# A nanobody at the helices and loops of proteasome assembly chaperone 1

The starting design was a 113-residue nanobody, modelled against two helical stretches of proteasome assembly chaperone 1 from Braconidae. The target sequence may cover just one domain of that protein.

Target: MSGLFGEIVHPSSRAFWNEDDEEDDVGFDDAAKFTLEWSQDIPKKFNTLIVAETHLIVDFVKDYVLNTSENICNIKLSGSKNPSGIFKINDDLYVCTVSADVDLTVAGDFVESIHDVLMKTDNIIALTCNHISQLKTSVESLEPSFMRSLSTKKVSDIQKKFSPALKQPNIVSGVSAGVVAYSEAMNLSATLNVLYLDGFEFDSETIQPLINIFEKLIKIKLTKFTTKKTNFNKGNLYM

Starting nanobody: EVQLVESGGGVVQPGGSLRLSCVASRIIDDSSFMAWYRQTPGNQRDWLATILSGSFKFYADSVKGRFTVSRDNAKNTVYLQMNSLRPEDTALYYCRDIFTGYWGQGTLVTVSS

Numbering runs sequentially along each chain, not by an antibody scheme. Aromatic side chains made the initial interface. In CDR1, F33 lay against the target's A177 and A181, while framework W47 covered target A185. In CDR2, F56 met target G108 and F58 met target Y182 and A185.

All structures and outcomes here are predictions from modelled interfaces, not measurements. A script chose the mutations, and each trial was built on and compared with the incumbent, the best design up to that point.

## The CDR loops and the target's 168–174 loop

Trial 1 combined S31A in CDR1 with S53K in CDR2, and it ranked worse. Neither serine had held a steady contact with the target, and the variant could not be placed reliably, so the contacts offered no explanation.

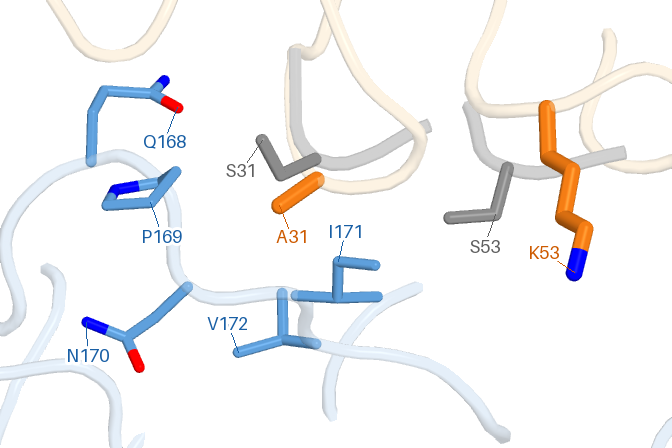
S31A and S53K, laid onto the earlier pose near target Q168 to V172, with old side chains gray, new ones orange and target residues blue. Only one of the repeated predictions is pictured each time, with dashes for its possible hydrogen bonds; the text goes by what most predictions agree on, which may be fewer bonds.

Trial 2 tried D30Y and F56W, with a negative predicted effect. Binder D30 had made no lasting contact, whereas F56 had rested on target G108. The new binding arrangement was uncertain. Tryptophan may have been too bulky against that helix, but the tyrosine could also have been responsible.

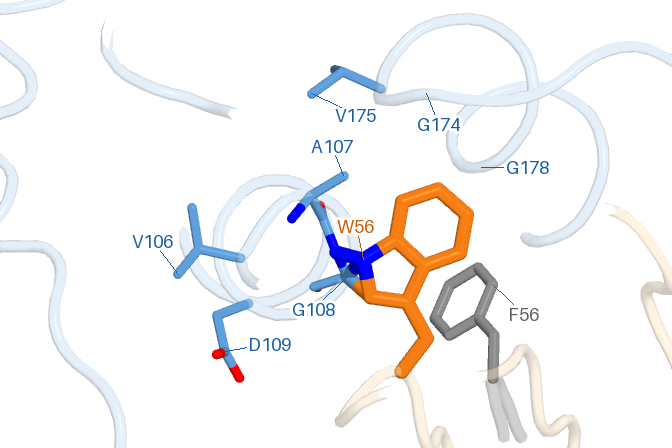
F56W beside target A107, G108 and G174.

Trial 3 paired S53N with F56M and ranked far better, becoming the incumbent. The nanobody adopted a different pose. Where serine had been idle, N53 hydrogen-bonded to the backbone of target V172 and leaned on S173. M56 kept the contact with target G108 and added A107. A flexible methionine may follow this surface of small residues more easily than a rigid ring, though the gain belonged to the pair.

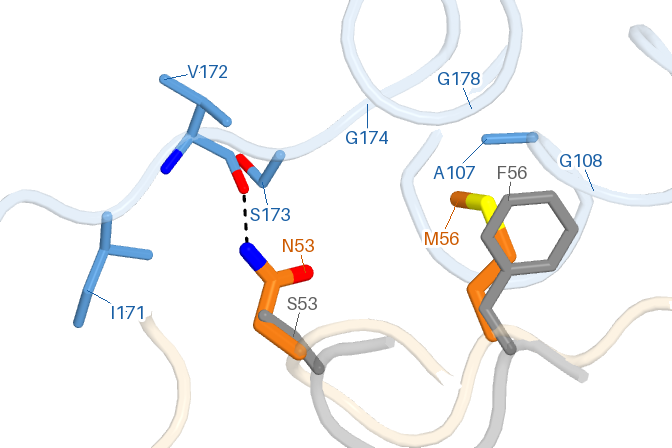
F56M and S53N with target A107, G108, V172 and S173.

Trial 4 added S32N and, in CDR3, T100S. These were predicted to be advantageous and were carried forward. The contacts did not show why: the hydrogen bond from binder S32 to target Q168 faded to a glancing touch with asparagine, and position 100 lost its own faint contact with Q168.

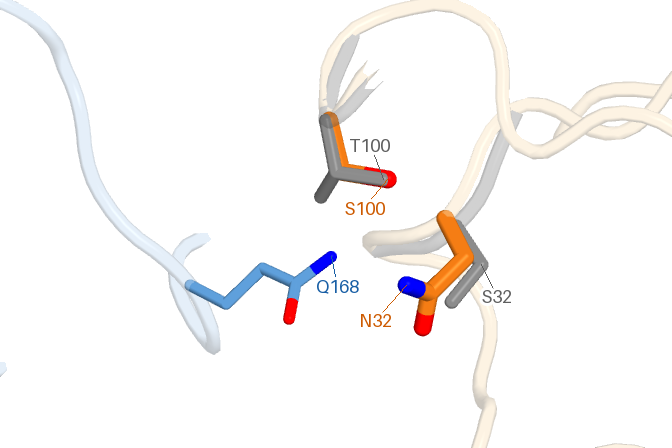
S32N and T100S around target Q168.

## CDR2 between the helices, CDR3 on the strand

Trial 5 introduced N53S, M56F and F58M, and the predicted effect was strongly negative. In the incumbent, binder F58 spanned both helices, touching G108, V111 and E112 on one and G178 and Y182 on the other. Methionine kept all of these except E112. Restoring F56 exchanged target G174 for G178, while position 53 had no stable contact either before or after.

Elsewhere, binder W47 reached target Y182 and the backbone of binder Y59 hydrogen-bonded to target E112, without rescuing the design. A flat ring may fill the space between the helices better than methionine, but this trial also undid both mutations from trial 3.

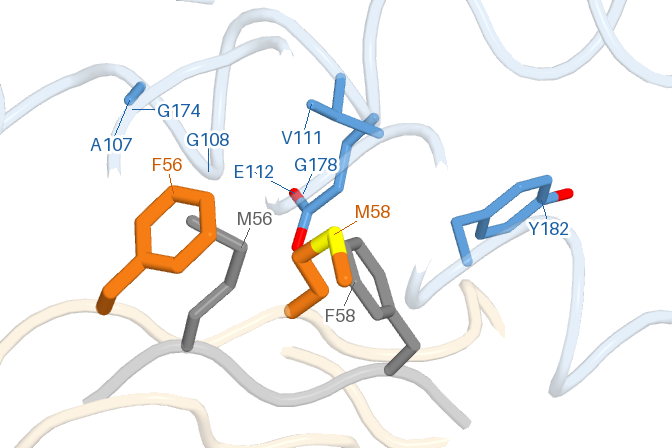
F58M and M56F among target A107, G108, V111, E112, G178 and Y182.

Trial 6, with T50R, F58Y and F99N, ranked far worse and yielded no trustworthy pose. Binder T50 had grazed target A181 and A185, and F99 had lain against target L150 and S151 on a strand and V180 on a helix. All the replacements brought charge or polarity to largely nonpolar surfaces, a plausible cost that could not be pinned on any one of them.

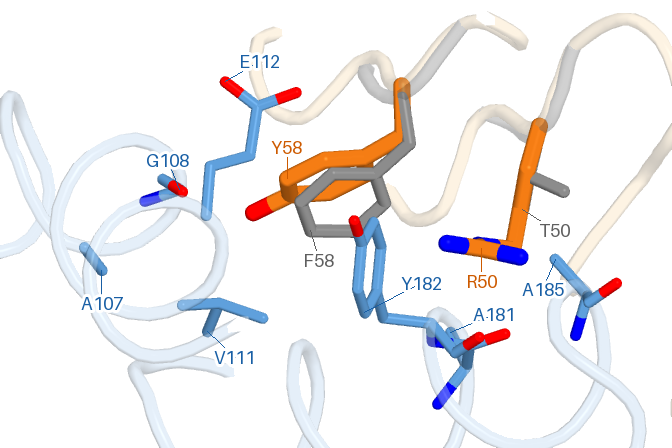
F58Y and T50R, laid onto the earlier pose near target V111, E112, A181, Y182 and A185.

In trial 7, S31Y, N53D and F99V were predicted to be severely damaging. The pose shifted. Binder S31 had nestled against target P169, N170 and I171, and tyrosine retained none of those contacts. V99 kept target L150 but lost S151 and V180, suggesting that it was too short to bridge strand and helix. Aspartate at 53, like the asparagine before it, found no steady partner.

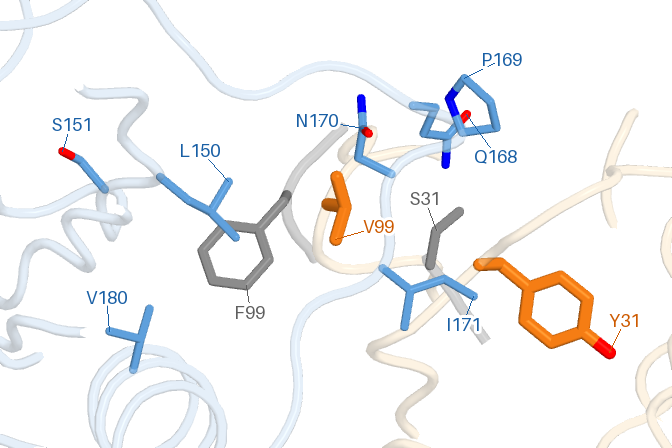
F99V and S31Y with target L150, S151, V180 and P169 to I171.

Trial 8 made S31F and F58V, and the result ranked far below the incumbent. In a shifted pose, F31 lost the serine's hold on the target loop, and V58 touched only target E112. A short, branched side chain probably could not span the helices as phenylalanine had.

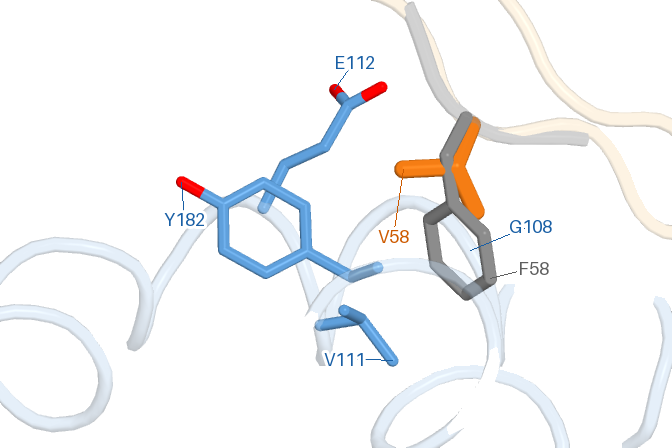
F58V near target G108, V111, E112 and Y182, with the old binder laid onto the new pose.

For trial 9, M56F with F58L, the predicted effect was sharply negative. F56 retained methionine's contacts with target A107, G108 and G174 and added G178. L58 held target G108, V111 and Y182 but gave up E112 and G178. Hydrophobicity alone was evidently insufficient, since both replacements were nonpolar. Shape may have mattered at either position.

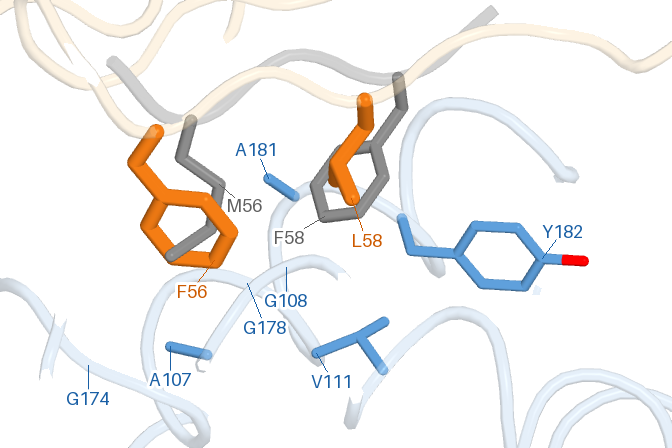
F58L and M56F against target A107, G108, V111, G174, G178 and Y182.

Trial 10 brought in S31H and F99Y and ranked much worse. As the pose moved, H31 kept target P169 and I171 but lost N170. Y99 stayed on target L150, left S151 and V180, and turned to L166, K167 and Q168, hydrogen-bonding to the backbone of L166 and K167. Binder N53 also regained its bond to the target's V172 backbone. The tyrosine hydroxyl may have drawn the ring from its nonpolar seat, and the added hydrogen bonds did not compensate for the changes.

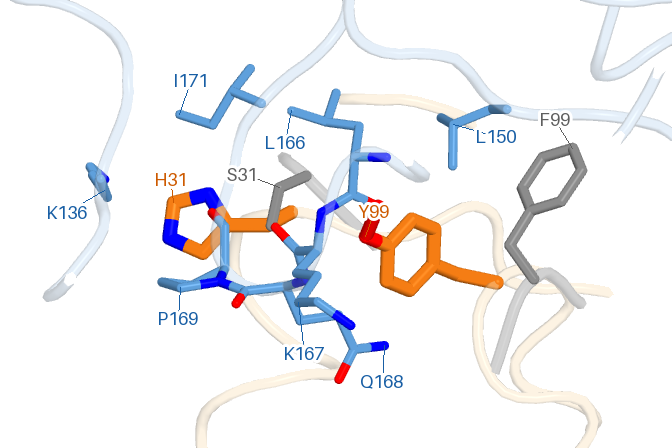
F99Y and S31H near target L150, L166 to P169 and I171, with the old binder laid onto the new pose.

Trial 11 tested F58P and D97T, which were predicted to be highly damaging. No dependable pose emerged. Binder D97 had only brushed target Q168, whereas F58 had touched both helices. Proline removes that aromatic surface and a backbone hydrogen-bond donor, making it the likelier culprit, although it was not tested alone.

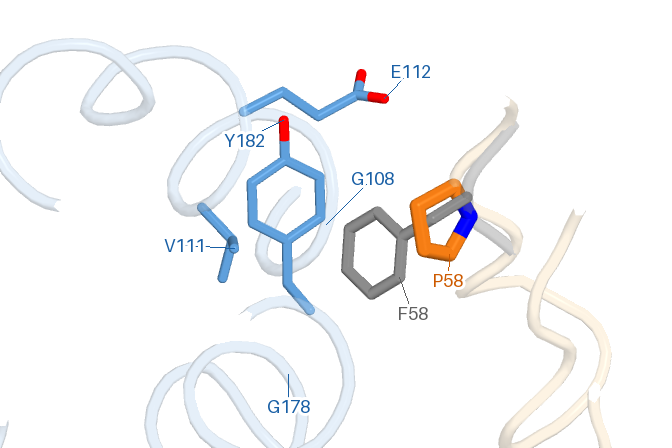
F58P, laid onto the earlier pose beside target G108, V111, E112, G178 and Y182.

## Where CDR1 and CDR2 meet loop and helix

Trial 12 coupled S31N with F58L and ranked far worse. The pose shifted, and N31 hydrogen-bonded through its own backbone to target Q168 and also to the backbone of target P169. It touched P169 and I171 but no longer N170. Binder N53 picked up target S173, while L58 again failed to reach target E112. As in trial 10, new polar contacts came with a poorer design.

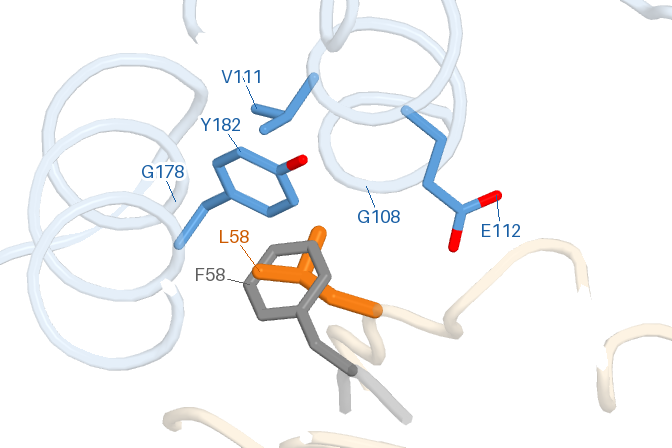
F58L facing target G108, V111, E112, G178 and Y182.

Trial 13 changed neighbouring CDR2 residues with L52V, N53H and G54P. The predicted effect was positive, and this became the incumbent. Binder L52 had pressed against target A177 and A181; the smaller valine only skimmed them and V172. In the shifted pose, binder F33 gained contact with target A177.

H53 lay against target S173 and hydrogen-bonded to its backbone, where the incumbent's asparagine had lacked a steady partner. P54 just reached target E19. Proline may have stiffened the loop while histidine anchored it, but their contributions and valine's could not be separated.

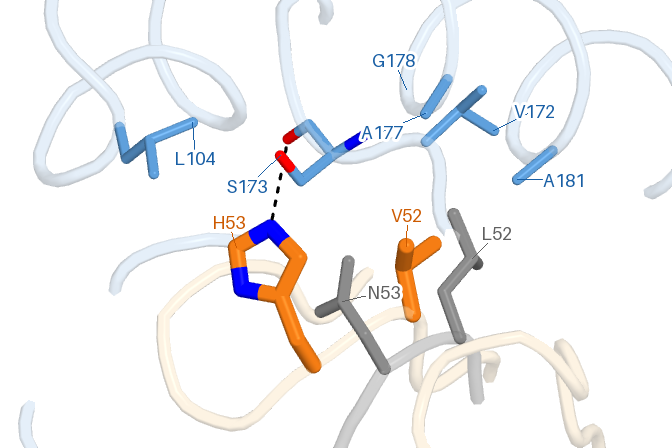
L52V and N53H with target V172, S173, A177 and A181.

Trial 14 applied S31F and F58Y, with a large negative predicted effect. The pose moved again. F31 gave up target P169 and I171 for a faint touch on Q168. Y58 retained target E112 and Y182 but lost G108, V111 and G178, while binder F33 gained target V180. The extra hydroxyl may fit poorly between the helices, although the ring at 31 could also have displaced the nanobody.

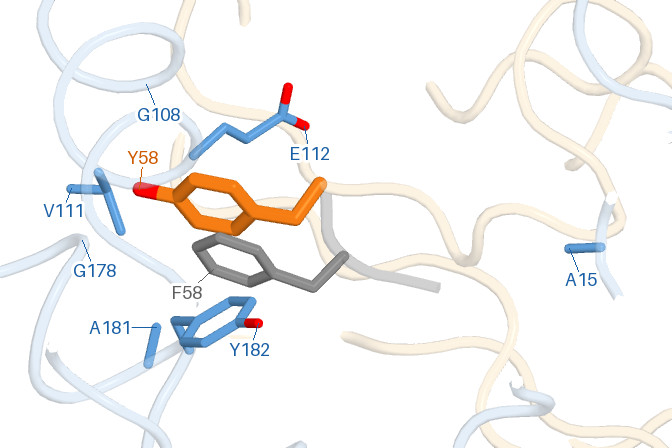
F58Y among target G108, V111, E112, G178 and Y182.

## What this surface asks of a binder

The best design came from trial 13 and ranked far better than the start, with a confidently predicted interface. It carried S32N, L52V, S53H, G54P, F56M and T100S.

Final nanobody: EVQLVESGGGVVQPGGSLRLSCVASRIIDDSNFMAWYRQTPGNQRDWLATIVHPSMKFYADSVKGRFTVSRDNAKNTVYLQMNSLRPEDTALYYCRDIFSGYWGQGTLVTVSS

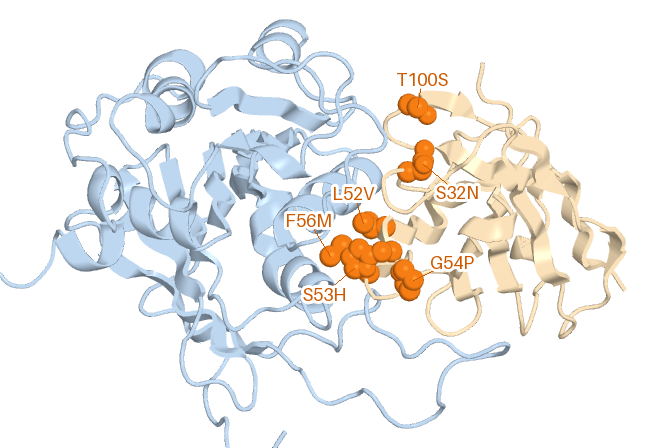
The whole final complex, with the target pale blue, the binder pale orange and side chains that differ from the start as orange spheres.

The predictions favored nonpolar coverage of the helices. That meant phenylalanine at binder position 58 across target G108, V111, E112, G178 and Y182, and flexible methionine at 56 over target A107, G108 and G178. Phenylalanine at 99 linked target L150 and S151 to V180. Among positions never mutated, F33 covered target V172, A177 and A181, W47 covered target A185 and M186, and I98 lay against target E184, which formed a salt bridge with binder R96.

Along the target loop, the favored side chains were polar: a small serine at 31 against P169 and I171, asparagine at 32 hydrogen-bonding to Q168 in the final model, and histidine at 53 bonding to the S173 backbone.

The predictions argued against replacing S31, F58 or F99, even with close relatives, and against aromatic rings at 56. They also did not reward extra hydrogen bonds that came with lost packing. Every trial changed more than one residue, so these preferences remain inferences from combinations.